A protein surface that mixes charged and hydrophobic side chains poses a double problem: a binder has to cover the nonpolar groups without burying a charge that has no partner. The target here, an XRE family transcriptional regulator from Brevundimonas (possibly a single domain of it), offered such a surface to a nanobody.

Target sequence: MCEISRMTQTEICEKSTLAKALKDRVGISTSYAHEIAHGQRTPSLRLAVKIEQVLGIAPARWVSPANDTSPASEAA

Starting nanobody: DVQLVESGGGSVQAGGSLRLSCAASGKTRGINVMGWFRQAPGKEREGVAAGFTFSPEAYYADSVKGRFTVSLDNAENTVYLQMNSLKPEDTALYYCAARGPFGYNSLDPNKYDYWGQGTQVTVSS

Folding the sequences together gives this model.
Amino acid sequence: MCEISRMTQTEICEKSTLAKALKDRVGISTSYAHEIAHGQRTPSLRLAVKIEQVLGIAPARWVSPANDTSPASEAA
Amino acid sequence: DVQLVESGGGSVQAGGSLRLSCAASGKTRGINVMGWFRQAPGKEREGVAAGFTFSPEAYYADSVKGRFTVSLDNAENTVYLQMNSLKPEDTALYYCAARGPFGYNSLDPNKYDYWGQGTQVTVSS
């Protein structure tokens, strides 16, 4: 069931959980939160600092190696 | 660079309760997801519960929903598993696991980067 797809129901739930936290606790728009949580946009440095202050996510999380917006597979 | 140490395992009668703890140390600022896994003899390791540093939401295996509760203490870098109404089929070696990246199946052991040594839970009838 979940092993057949790289995008499982729980994987979708994790991105939705992050998007909800960005929207509700950080206070950005629903669409921007969705885009950040799904790797479609990178927050600005100012926003990344605010995200760290509120959610505890380090800014480096958004500025990972070039494969941060790539498939979830192991990038060596 | 992250160490996980489980505690709280033991033996208990069916219907009893146990609370597992897992303390993370080292470079823990990059950890966003912590979970519990278990493996009974002769079986595959399976996901039990997972929680997030950025949300109070949690995910559970169907077999433990309503009986087990995961919680995270971000200030102490510790995850807990409260196990109530224990059954003999819950007998297993319980592992704490952690990862930085998110957006995966929370109960997929192959996505977790750091693992504890495990703590035994034995439920007798």

Nothing was measured in an assay, and all structures and effects on binding were a model's predictions. Each step was compared with the parent sequence, the best design up to that point. Residues are numbered sequentially along each chain, not by an antibody scheme, and belong to the binder unless marked as the target's.

## Step 1: Y104V and D113A

Together, Y104V and D113A in CDR3 left the ranking about level. The starting nanobody could not be placed reliably on the target. In the variant, V104 grazed target E14 and K15, and A113 rested against target P71. These contacts brought no predicted advantage, and neither change was kept.

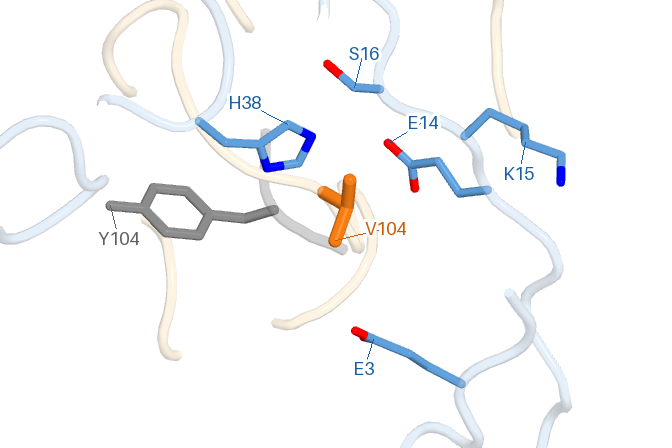
Y104V near target E14, K15 and S16, with the old binder laid onto the new pose, the old side chain gray, the new one orange and target residues blue. Dashes in these pictures mark polar contacts in a single prediction; the text goes by what most predictions agree on, which may be fewer bonds.

## Step 2: Y59N

Y59N in CDR2 ranked worse. It exchanged an aromatic ring for a short amide, but neither version had a dependable pose, so contacts could not explain the loss.

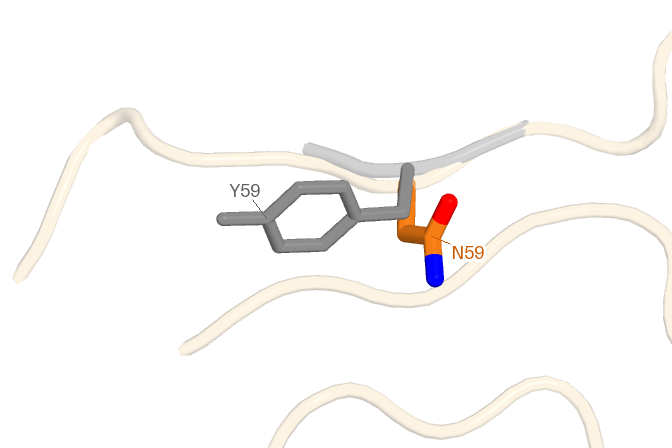
Y59N, with the old binder laid onto the new pose and no target residue near enough to draw.

## Step 3: K111Q

K111Q in CDR3 came out ahead in the prediction and entered the parent sequence. The change removed a positive charge, and the nanobody could now be placed on the target. Q111 itself made no consistent contact, so the benefit was probably indirect.

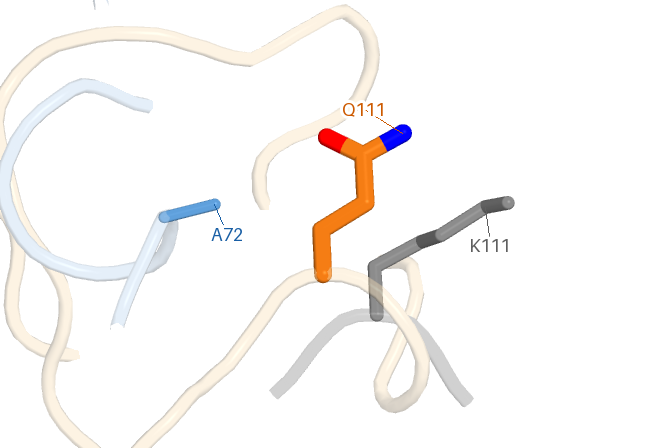
K111Q, shown with target A72.

## Step 4: R29Y and Y104V

The pair R29Y and Y104V was predicted to stabilize the complex, and both were carried forward. In CDR1, R29 had formed a salt bridge with target E52; tyrosine hydrogen-bonded to that glutamate and also lay against target A58. In CDR3, packing between Y104 and target K15 gave way to a hydrogen bond between the backbones of V104 and target E14. Elsewhere, F54 gained contact with target I57. This step alone could not assign credit to either change.

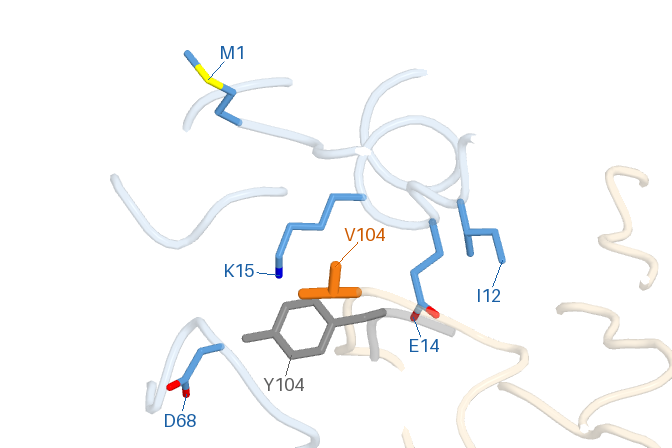
Y104V near target I12, E14 and K15.

## Step 5: N32D and R99L

With N32D and R99L, the design ranked far worse and lost its defined pose. N32 in CDR1 had hydrogen-bonded to the backbone of target G56, and R99 in CDR3 had formed a salt bridge with target E14. Aspartate lacks the amide's hydrogen-bond donor and leucine cannot pair with a charge, so either could have been responsible.

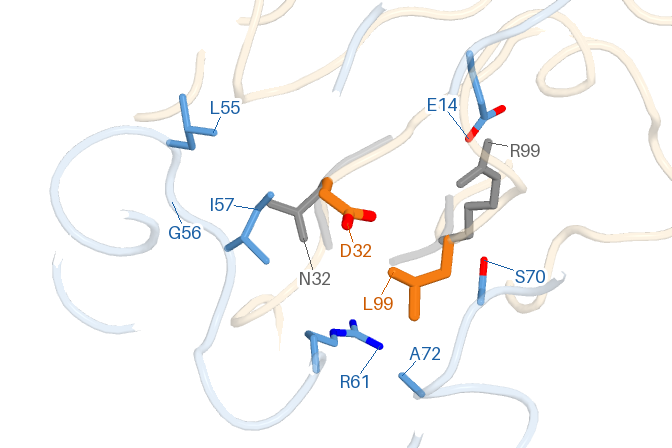
N32D and R99L laid onto the earlier pose, with target E14, G56 and R61.

## Step 6: F102L

F102L in CDR3 was predicted to bind far worse. The phenylalanine had nestled among target L18, R61, W62, T69, S70 and P71, whereas the variant had no reliable placement. Leucine is also hydrophobic, which suggested that the ring's size and flat shape mattered.

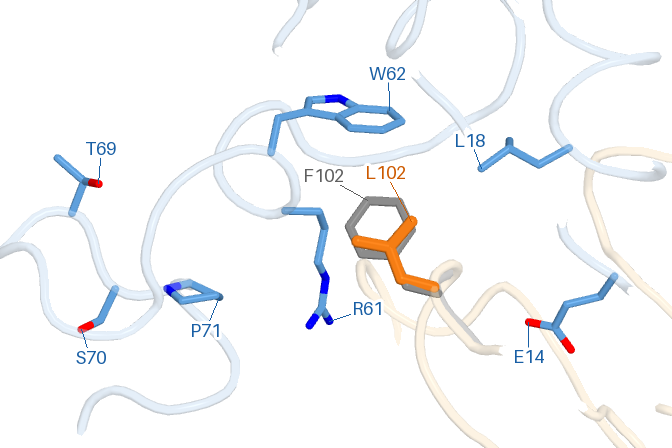
F102L among target L18, R61, W62 and P71.

## Step 7: R99S and F102I

Combining R99S with F102I put the design far behind in the prediction, with no trustworthy pose. The changes removed both the charge facing target E14 and the ring beside target W62. Their costs could not be separated, although the result agreed with steps 5 and 6.

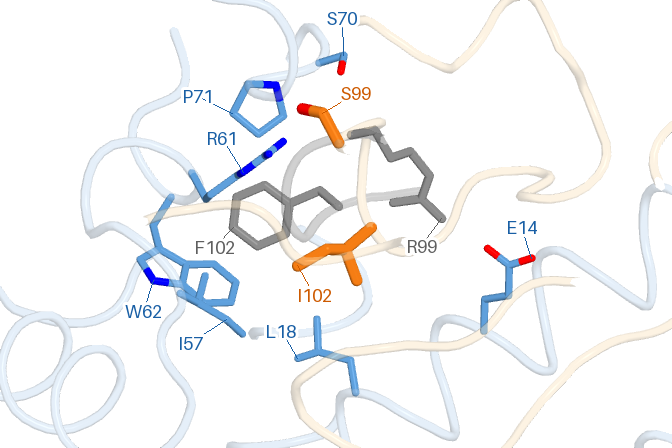
F102I and R99S with target E14, L18, R61 and W62.

## Step 8: I31P

I31P in CDR1 was predicted to destabilize the complex greatly. I31 had made no steady contact, and proline only brushed target R61, but other contacts shifted. Y29 gained packing against target A60 and R61, and N32 a hydrogen bond to that arginine, while the hydrogen bonds from Y29 to target E52 and from the G103 backbone to target E14 disappeared. Proline restricts the backbone and may have reshaped the loop.

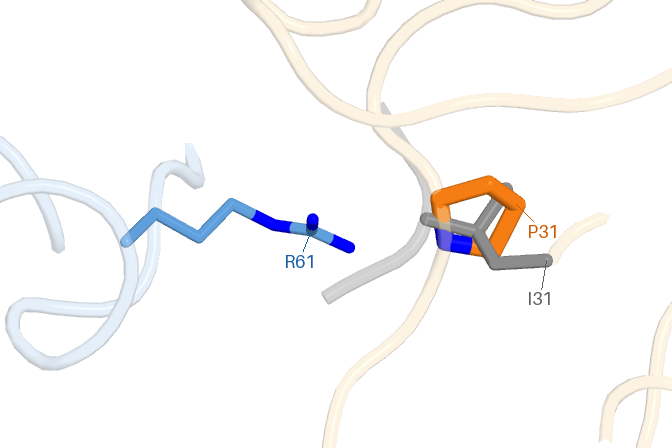
I31P beside target R61.

## Step 9: F54V and Y59F

The CDR2 changes F54V and Y59F ranked far worse, leaving the pose uncertain. F54 had covered target T17, L18, L55 and I57, with its backbone hydrogen-bonded to target R25. Y59 had lain against target I12 and C13 and hydrogen-bonded to target T17 and the C13 backbone. Poorer coverage of a largely hydrophobic patch, loss of the hydroxyl, or both could explain the drop.

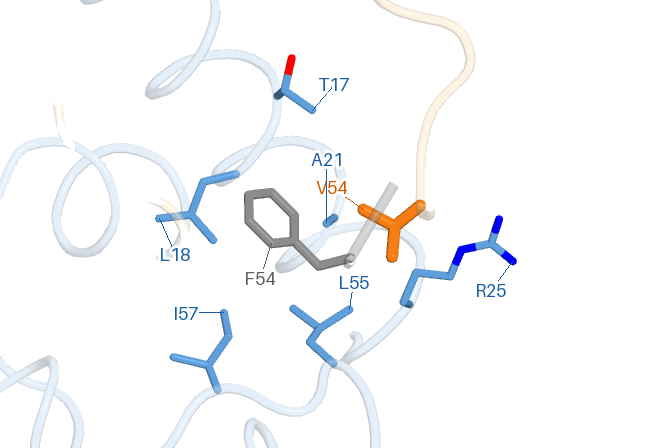
F54V with target T17, L18, L55 and I57.

## Step 10: F102S

F102S came out far behind in the prediction, and no convincing pose remained. A small polar serine presumably could not fill the space that the ring had occupied between target L18, W62 and P71.

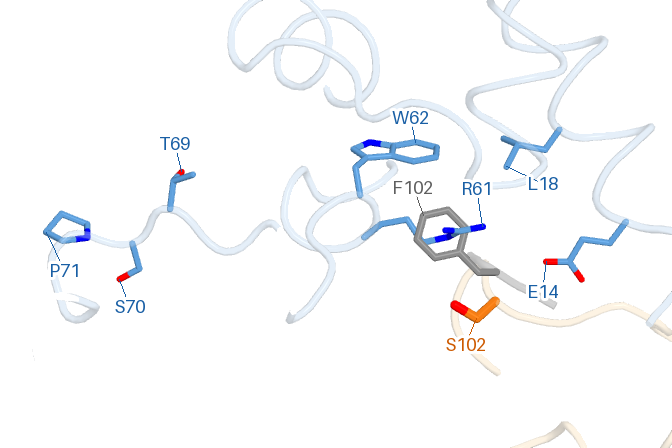
F102S among target L18, R61, W62 and P71.

## Step 11: S106A

S106A in CDR3 was predicted to bind better and joined the parent sequence. The serine's backbone had hydrogen-bonded to target E14, whereas alanine only skimmed target I12 and E14. Y59 also lost its packing against target C13. These contacts did not account for the gain.

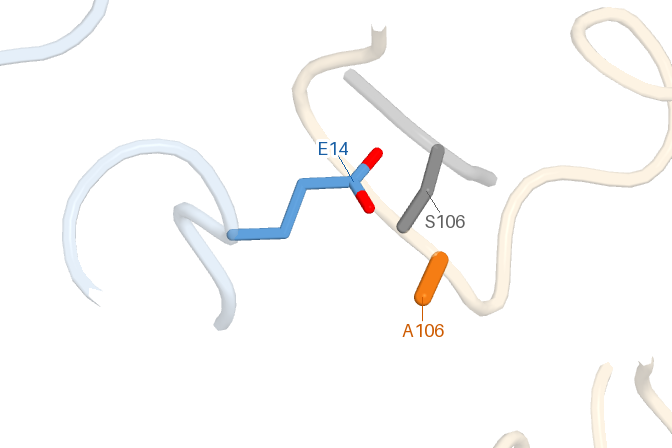
S106A beside target E14.

## Step 12: F52K

A large destabilization was predicted for F52K in CDR2. F52 had rested against target E14 and T17, and the variant could not be placed with confidence. A nearby glutamate might seem to invite lysine, but the flexible, charged chain apparently could not replace the ring's packing.

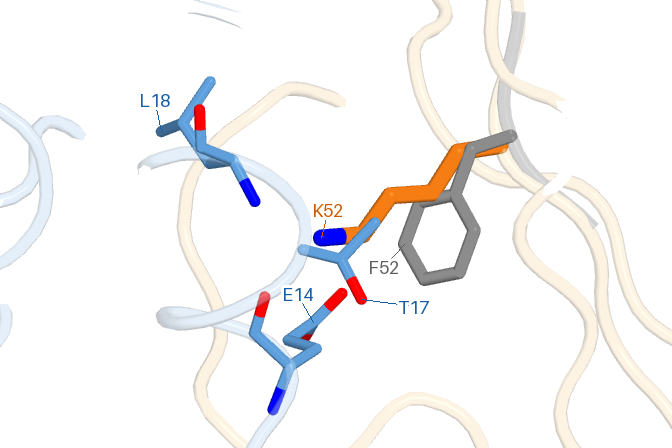
F52K laid onto the earlier pose, with target E14, T17 and L18.

## Step 13: Y59F

On its own, Y59F ranked far worse. Tyrosine had contacted target I12 and E14 and hydrogen-bonded to target T17. Phenylalanine lay against target C13 and E14, without that bond. Since only the hydroxyl differed, it probably supplied an important polar contact and helped position the ring.

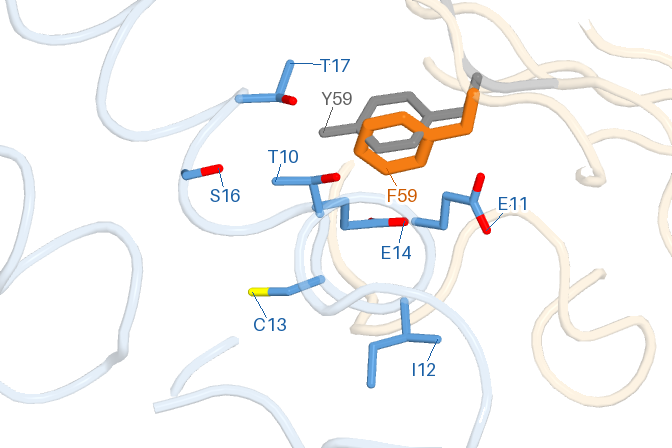
Y59F with target I12, C13, E14 and T17.

## Step 14: P101F and N105S

The design carrying P101F and N105S in CDR3 was predicted to bind far worse and had no settled pose. P101 had sat against target I57 and R61, and N105 against target I12. A bulky replacement for the rigid proline may have disturbed the loop, or serine may have been too short; neither was tested alone.

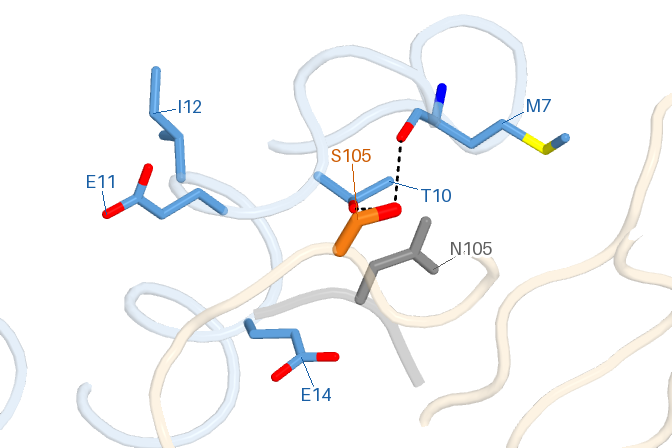
N105S near target M7, T10 and I12.

## Step 15: N32Y

N32Y fell far behind in the prediction. The parent's hydrogen bond to the backbone of target G56 had come from a compact amide, and with tyrosine no dependable pose emerged. The ring was probably too large to reproduce that geometry.

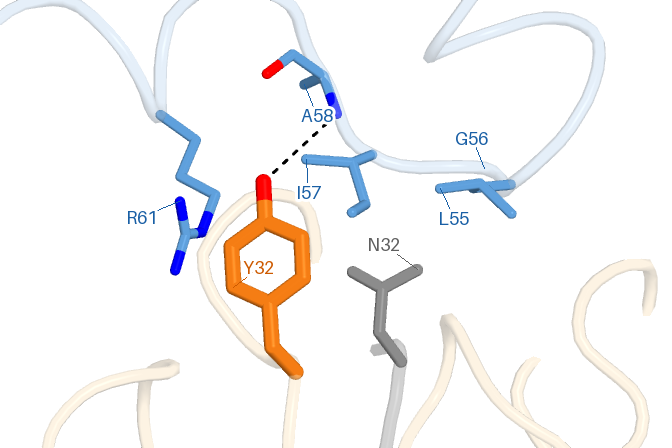
N32Y with target G56, I57 and R61.

## Step 16: V104Y

The reversion V104Y made no clear difference to the ranking, so valine stayed. Both residues formed a backbone-to-backbone hydrogen bond with target E14. Tyrosine leaned on target K15 instead of target C2 and lacked valine's further backbone bond to the glutamate. This tolerance pointed to R29Y as the likelier source of the gain in step 4, although the parent sequence had since changed.

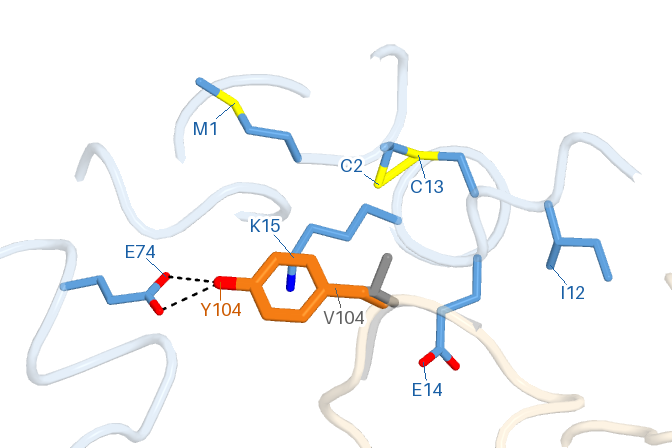
V104Y with target C2, E14 and K15.

## Step 17: A106N

A106N was predicted to destabilize the complex severely. Alanine had made only glancing contact with target I12 and E14, yet the variant had no reliable pose. With alanine ahead of serine and asparagine far behind, this position seemed to suit a small, nonpolar side chain.

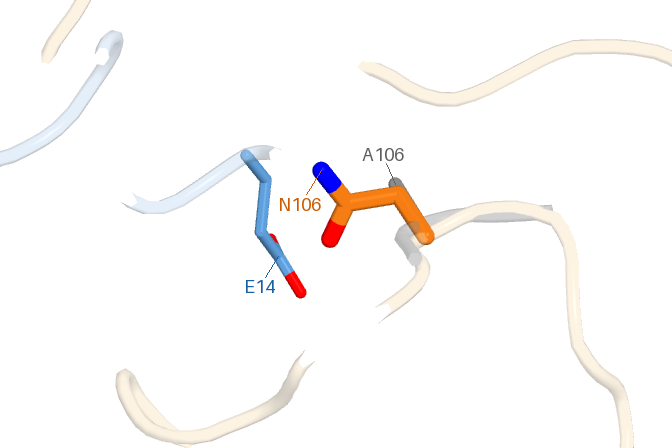
A106N laid onto the earlier pose, beside target E14.

## Step 18: G103Y

G103Y in CDR3 ranked far worse. The glycine backbone had hydrogen-bonded to target E74, while the variant's placement was unresolved. Tyrosine may have crowded the interface or prevented a backbone conformation open to glycine.

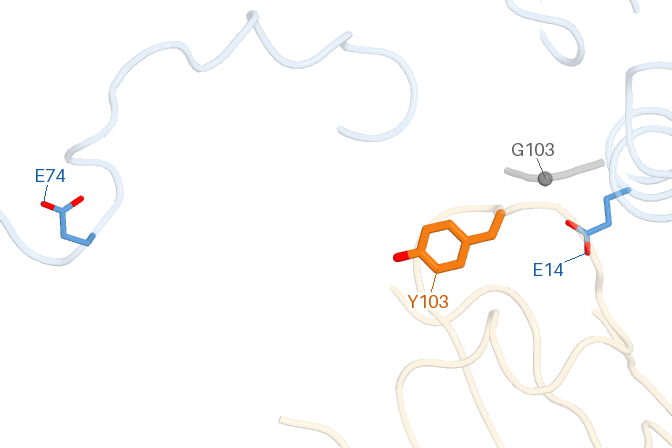
G103Y with target E14 and E74.

## The resulting design

The best design overall came from step 11 and carried R29Y, Y104V, S106A and K111Q. It ranked far better than the start, and its interface was predicted with moderate confidence.

Final sequence: DVQLVESGGGSVQAGGSLRLSCAASGKTYGINVMGWFRQAPGKEREGVAAGFTFSPEAYYADSVKGRFTVSLDNAENTVYLQMNSLKPEDTALYYCAARGPFGVNALDPNQYDYWGQGTQVTVSS

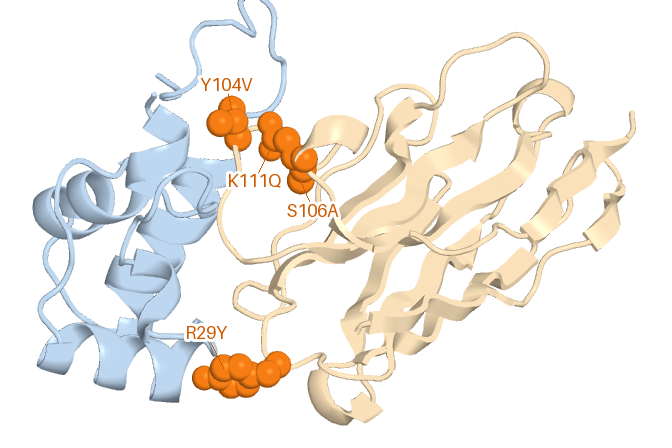
The whole final complex, with the target pale blue, the binder pale orange and side chains that differ from the start as orange spheres.

The predictions favored aromatic packing: F102 among target L18, R61, W62 and P71, and F52 against target E14 and T17. F54 covered the patch around target L55 and I57, though it was never changed alone. Around these rings, they favored well-matched polar groups: the Y59 hydroxyl for target T17, the compact N32 amide for the backbone of target G56 and, on evidence from paired changes, Y29 for target E52 and a positive R99 for target E14.

Within CDR3, the predictions preferred glycine at 103, alanine at 106 and glutamine over lysine at 111, while 104 accepted valine or tyrosine. They disfavored losing the ring at 52 or 102, removing the hydroxyl at 59, adding bulk at 32, 103 or 106, and placing proline at 31.